Minibinder design against TsaE

The target is the tRNA threonylcarbamoyladenosine biosynthesis protein TsaE from Oomycota.

Target sequence: MEQLGARVAGQCRRGDVIFLKGDLGCGKTCFARGFIRERTQNAAMQVTSPTYLLVNTYEQSESTCIYHVDLYRLESVGEQDMAALGLVDAFTNGLSLVEWSERLDEASVPSERLDVQITYDDDDDSVRYVSLHPFGPRWTSESAH

Starting binder sequence: QRLSPSAFLGRFPGGFPPKVDEDGDEYWASDEELRRLYSENPDERIELYLVDADEETLTLTFRVRRVPVNQ

The predicted pose of the binder on its target:
């Protein structure tokens, strides 16, 4: 799982938003750890879900911050919550990993994002399925610029 | 222009080693590629390969399996 996170990290740029979807314990934070370790070039980086803090920030050497977000503890996240959590700026200027993105109201969901869905195999506990679902021209189209 | 599933898959650095069988294209990592990918975790190796590619949504699905080294 961490290695897949690191591979996705190599394709990300400023303003990218990654939704991490799946049940508790499925591998979302493991994916996030691989992602953050790759982007920060620090294989020993400690990465845990920011469930109580809501947002953990990781700095990169060239100014783009990584925001690891966990919305589990909120019932819903609207425009006021987005501003209060700094997510408007994070989704615009940062590189964001969002756990429990289902808490966002529809108006707060970015139209350009990558959804990462992690599911269990019914018969083999050592197996996971990971779907990469791109949204918007940033992910689905050839870059003209 | 909208990407094909193969072109979207090709955006990821390092790629996933392709496996071409008699009936179609499947993407998978060899044991050697998996050892390179998880060399920082000596007690486990990872089987990782593409199992589905949806042309309408560009959704790529991978099967990820953790395997103890002494298997």
């Amino acid at each position: 799982m961490e290695q897949l996170g690191a591979r996705v990290a190599g394709q990300c740029r400023r303003g990218d938003v990654i939704f991490l979807k799946g049940d508790l314990g499925c591998g979302k934070t493991c994916f996030a750890r691989g992602f953050i370790r790759e982007r920060t070039q620090n294989a020993a980086m400690q990465v845990t879900s920011p469930t109580y803090l809501l947002v953990n920030t990781y700095e990169q050497s060239e100014s783009t911050c990584i925001y690891h977000v966990d919305l589990y503890r909120l019932e819903s996240v609207g425009e006021q919550d987005m501003a209060a959590l700094g997510l408007v700026d994070a989704f615009t200027n940062g590189l964001s990993l969002v756990e429990w993105s289902e808490r966002l109201d529809e108006a707060s969901v970015p139209s350009e994002r990558l959804d990462v869905q992690i599911t269990y195999d019914d018969d083999d506990d050592s197996v996971r399925y990971v779907s990469l679902h791109p949204f918007g021209p940033r992910w689905t189209s050839e870059s003209a610029h | 222009q909208r990407l094909s599933p193969s072109a979207f898959l090709g955006r990821f650095p390092g790629g996933f080693p392709p496996k071409v069988d008699e009936d179609g294209d499947e993407y998978w990592a060899s044991d050697e590629e998996l050892r390179r990918l998880y060399s920082e975790n000596p007690d486990e190796r990872i089987e990782l390969y593409l199992v589905d590619a949806d042309e309408e949504t560009l959704t790529l699905t991978f099967r990820v399996r953790r395997v103890p080294v002494n298997q």

All structures and effects on binding described here come from computational prediction, not from experiment.

The first mutant combines four binder swaps: P13D, L37M, L60E and R63Y. In the parent, the best design so far, P13 rests against target Q11 and L37 against target Q3. On the binder's fourth strand, L60 pairs its backbone with target L132, and R63 lies across target V127 and Y129. This mutant is predicted to be a far weaker binder, and the model cannot place it reliably. Putting a charge at position 60, opposite a hydrophobic residue, may be costly, but no single swap can be blamed. All four are dropped.

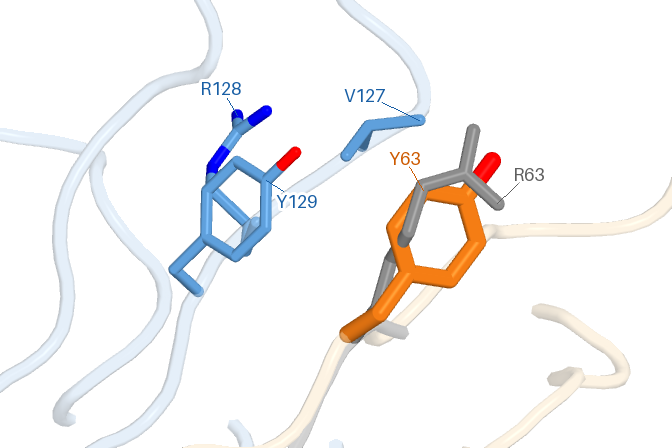
R63Y beside target V127, R128 and Y129, with the old side chain in gray, the new one in orange and target residues in blue. Here and below, any dashes link polar atoms that lie close in one sampled model; only those that persist from model to model count as bonds in the text.

G15S changes a loop glycine that only grazes target R7. Predicted affinity turns out essentially unchanged. The serine finds no lasting contact, and binder E33 loses its salt bridge to target R7, which suggests that this bridge contributes little. The parent keeps G15.

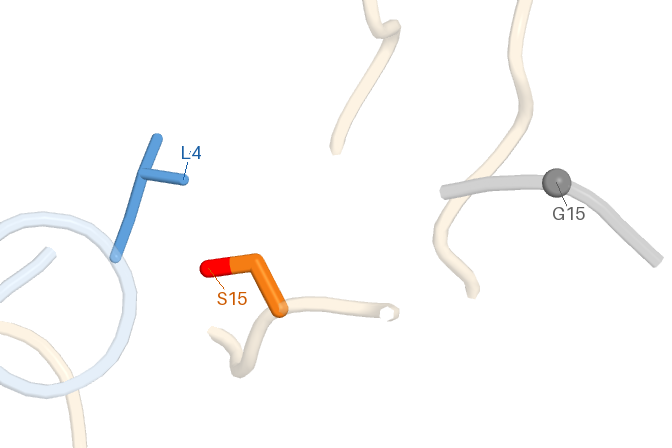
G15S near target L4, with the old binder laid onto the new pose.

The next mutant carries F8I, F12R, F16W and R65S. The parent's three phenylalanines all touch the target: F8 at P134, F12 at V8 and L132, and F16 at L4 and R7. Binder R65 lies against target V127. With these swaps introduced, predicted affinity falls, and the pose becomes uncertain. An arginine at position 12 seems a poor match for a hydrophobic patch, though any of the four could contribute. None is kept.

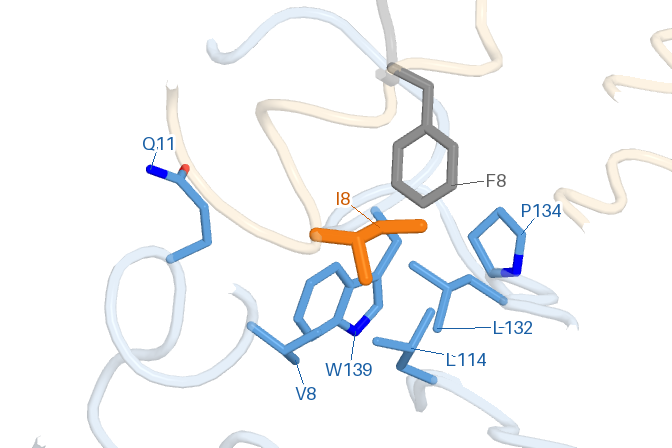
F8I among target V8, Q11, L114, L132, P134 and W139, with the mutant laid onto the earlier design's pose.

R2S shortens a residue in the binder's N-terminal loop that just brushes target T140 and S141. The mutant is a weaker binder in the prediction, with no dependable pose. Such slight contact does not explain the loss. A long, positive side chain may help indirectly, since the binder's neighboring residues lie against acidic target E142. R2 stays.

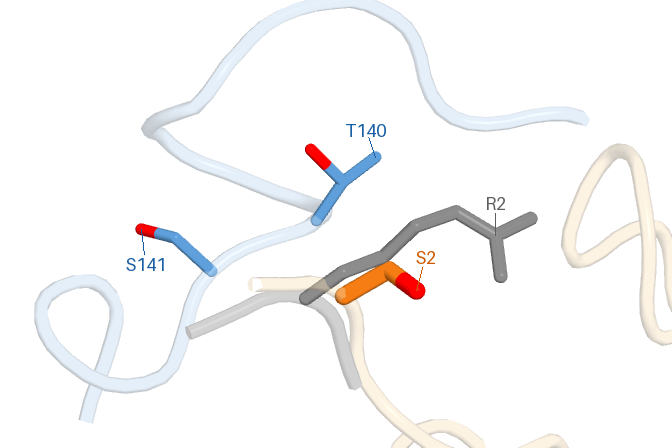
R2S next to target T140 and S141.

Q1T replaces the binder's first residue, whose backbone hydrogen-bonds to that of target E142. Computed affinity comes out about the same. Threonine keeps that bond, adds a backbone hydrogen bond to target S141 and packs against E142. Elsewhere, binder R11 stops packing against target Q11, and the bridge from binder E33 to target R7 is lost. The grip here appears to be mainly through backbone, which either residue can supply. The parent keeps Q1.

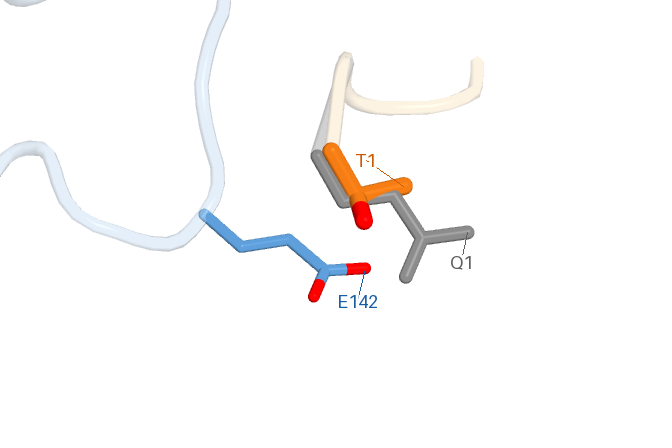
Q1T alongside target E142.

P13L alters the binder's first helix, where the proline leans on target Q11. With it introduced, modelled affinity rises. The leucine itself makes no persistent contact, but on the fourth strand binder V64 now packs against target V130, and binder R66 hydrogen-bonds to the backbone of target D125. Binder E33 loses target R7, and binder T57 loses target H133. The benefit is probably indirect, with removal of the rigid proline letting the binder settle differently. This mutant becomes the parent.

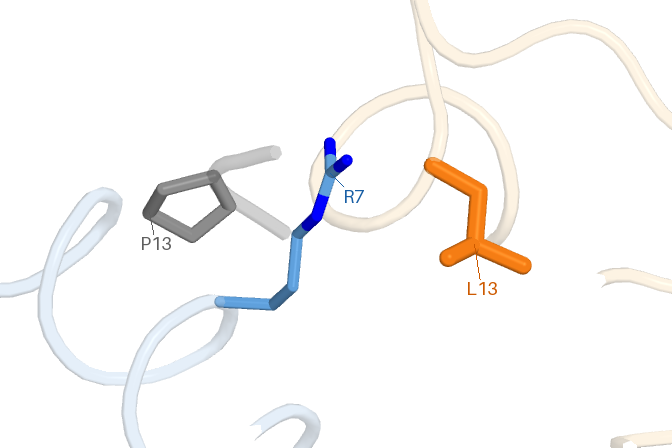
P13L near target R7, with the old binder laid onto the new pose.

R45Y swaps a third-strand arginine that has no regular contact with the target. The mutant is predicted to be an equally effective binder. Tyrosine does not engage the target either, which likely explains the indifference, although binder Q1 gains a backbone hydrogen bond to target S141 and binder Y38 reaches target A43. The parent is unchanged.

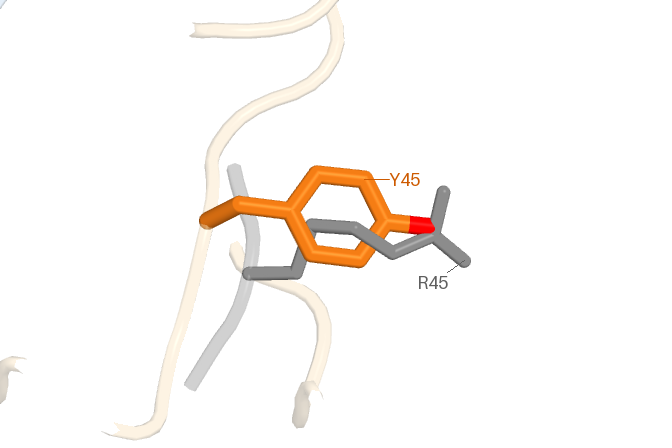
R45Y, with no target residue close enough to draw.

S30L replaces a loop serine that only skims target Q3. Predicted affinity turns out higher. The leucine packs against both Q3 and L4 on the target's N-terminal helix. Its larger, nonpolar side chain probably covers surface that serine is too short to reach, including the hydrophobic L4. The swap joins P13L in the parent.

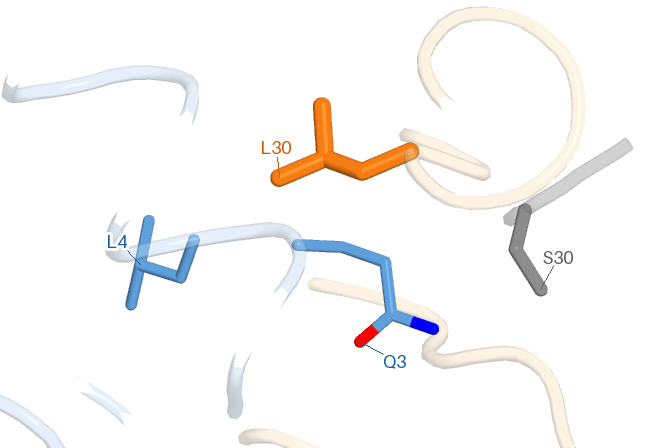
S30L against target Q3 and L4.

R63K changes the fourth-strand arginine lying over target V127 and Y129. Computed affinity holds steady. Lysine keeps both contacts, suggesting that the long aliphatic stem the two residues share does the packing, and that arginine's particular head group is dispensable. The parent retains R63.

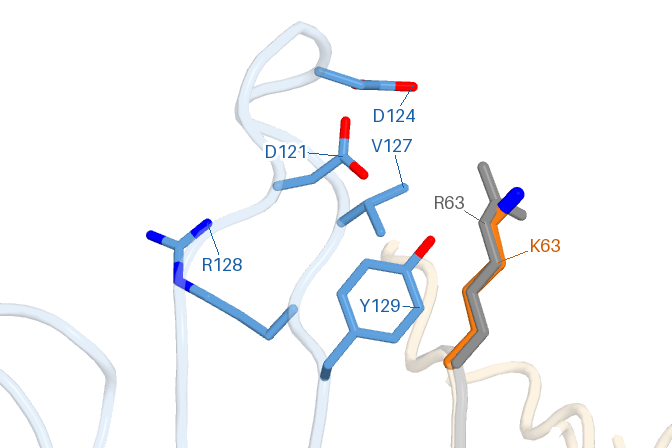
R63K with target D121, D124, V127, R128 and Y129.

Another mutant brings together F12M, L37A, E40S and R45Y. In the current parent, F12 packs against target V8, Q11 and L132 and makes a backbone hydrogen bond to target R7. Binder E40 forms a salt bridge with target R37 but also sits near the like charge of target E2. Binder L37 and R45 have no stable contacts. The combination is predicted to be a stronger binder.

M12 keeps target V8 and L132 and reaches W139, giving up Q11 and R7. S40 hydrogen-bonds to target E2 through both backbone and side chain. A37 just touches target A43, and Y45 just touches target Q3. Binder I46 also gains packing on target L4, while binder R11 loses a backbone hydrogen bond to target Q11. Flexible methionine may fit the hydrophobic patch better, and serine trades a salt bridge and a likely repulsion for hydrogen bonds. The credit cannot be divided, though R45Y alone made no clear difference in an earlier parent. All four swaps are carried forward.

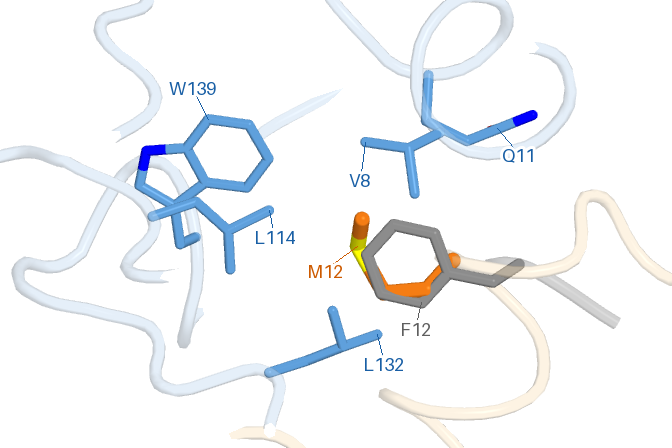
F12M among target V8, Q11, L114, L132 and W139.

S6E puts a charge on the binder's first helix, at a serine with no consistent target contact. Predicted affinity is about the same afterward. The glutamate also stays clear of the target, so it presumably has nothing there to attract or repel. S6 remains.

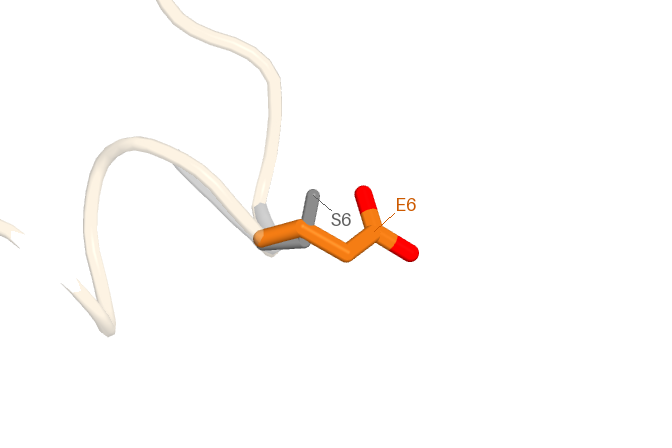
S6E, with no target residue near enough to show.

W28Q replaces a second-strand tryptophan that likewise makes no sustained contact with the target. With this swap, modelled affinity falls. Glutamine makes none either, but binder L30 loses its packing on target Q3 and L4, and binder F16 loses target R7. A new backbone hydrogen bond from binder L13 to target R7 and renewed packing of binder T57 on target H133 do not appear to compensate. The tryptophan probably supports the loops that present F16 and L30, so it can matter without touching the target. The parent keeps W28.

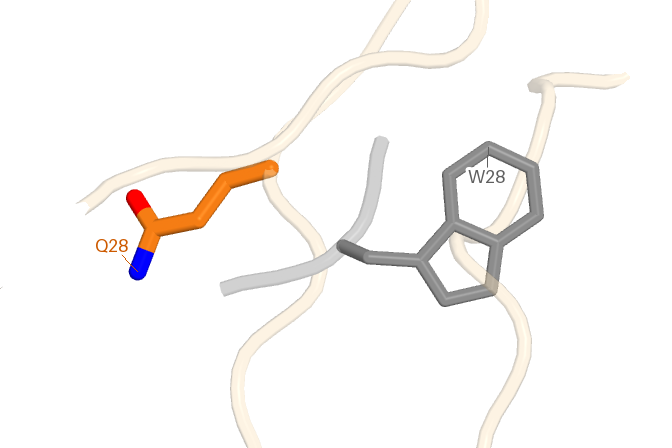
W28Q, with the old binder laid onto the new pose and no target residue within drawing range.

V51I enlarges a third-strand valine that rests on target Y129. The mutant is expected to bind about as well as the parent. Isoleucine keeps that contact and adds no other, while binder Y38 loses its hydrogen bond to target E38. Either branched hydrophobic residue seems adequate against the ring. V51 stays.

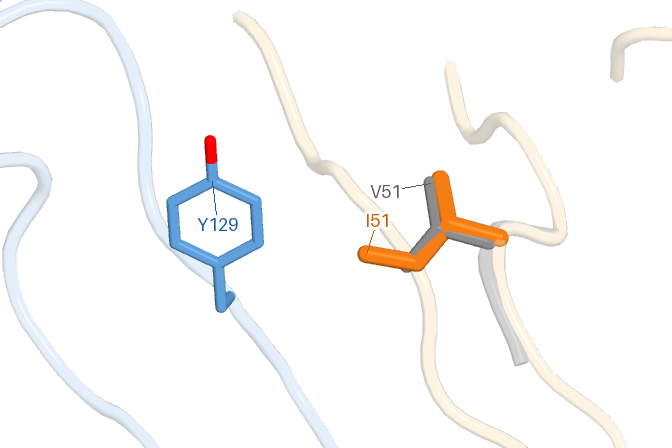
V51I against target Y129.

K19R changes a first-strand lysine with no lasting hold on the target. Computed affinity turns out unchanged, as might be expected when the charge is preserved and the arginine also makes no steady contact. Binder Y38 shifts, gaining target A43 and losing both its packing on A6 and its hydrogen bond to E38. The swap is not kept.

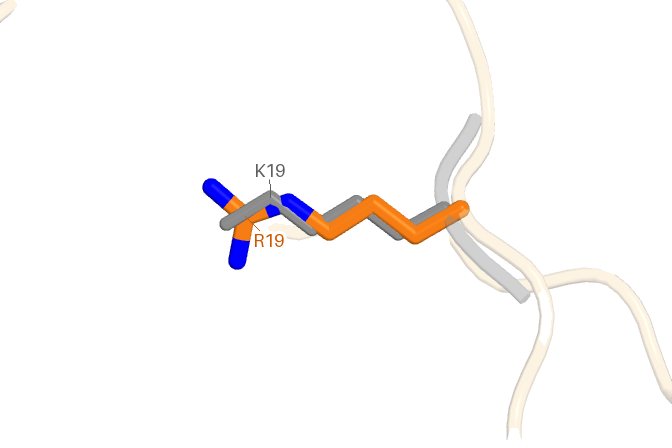
K19R, with no target residue close enough to appear.

T59I replaces a fourth-strand threonine that packs against target H133. Predicted affinity stays level. Isoleucine makes the same contact, suggesting that a beta-branched shape is enough and the hydroxyl is not needed. Binder Y38 again trades target A6 for A43. The parent retains T59.

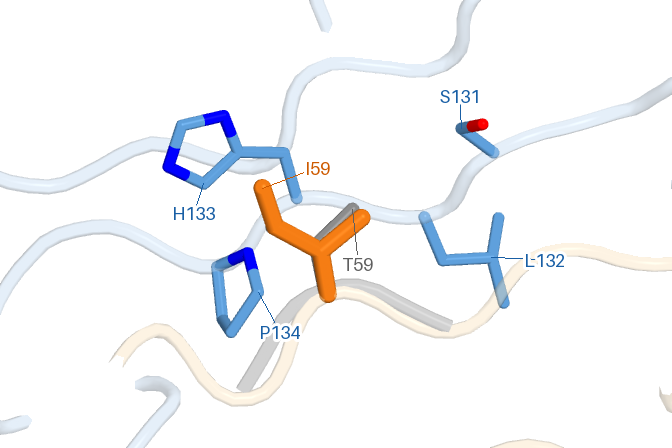
T59I opposite target S131, L132, H133 and P134.

R2K changes the N-terminal loop arginine that lightly touches target T140 and S141. In the prediction, the mutant is an equally effective binder. Lysine touches the same two residues just as lightly, and binder Y38 once more moves from target A6 to A43. Since lysine is tolerated where serine was not, length or positive charge may be what counts, though the two were tried in different parents. R2 is kept.

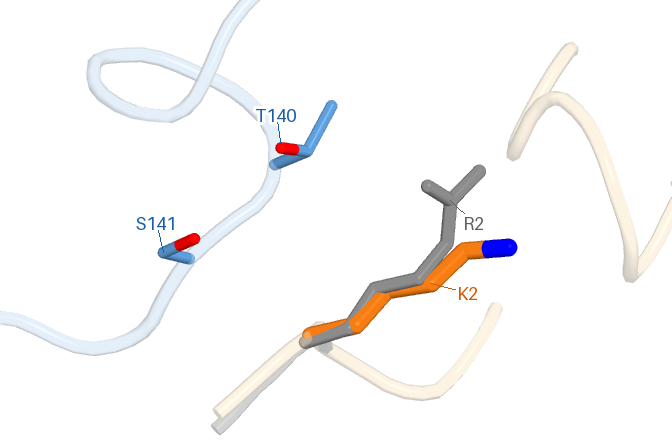
R2K next to target T140 and S141.

The best design overall carries F12M, P13L, S30L, L37A, E40S and R45Y. It is predicted to bind far better than the starting design, and its modelled interface is confident.

Final binder sequence: QRLSPSAFLGRMLGGFPPKVDEDGDEYWALDEELRRAYSSNPDEYIELYLVDADEETLTLTFRVRRVPVNQ

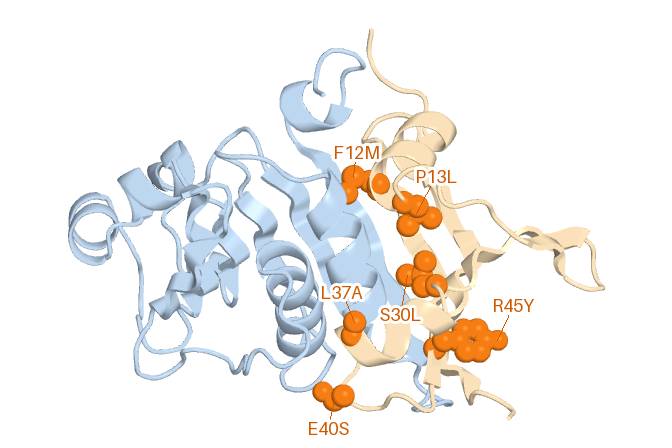
The final complex, with the target in pale blue, the binder in pale orange and side chains that differ from the start as orange spheres.

The predictions favor a binder that pairs with the target's strand, with binder L60, F62, V64 and R66 bonding to the backbone of target L132, V130, R128 and S126. Along it, branched side chains suit binder positions 51 and 59, against target Y129 and H133, and arginine or lysine suits position 63. Binder Q1 and L3 add backbone bonds to target E142 and T140.

Around that strand, the favored design is nonpolar, with binder F8 and L58 on target P134, M12 on V8, L132 and W139, and L30 and I46 on Q3 and L4. Leucine outperforms proline at binder position 13 and serine at position 30. Methionine at 12 and a small hydrogen-bonding residue at 40, facing target E2, are supported only as part of a combination. The predictions argue against replacing binder W28 with glutamine or shortening the basic residue at position 2 to serine. Charges at binder positions 12, 13 and 60 also warrant caution, although each was tried only alongside other swaps.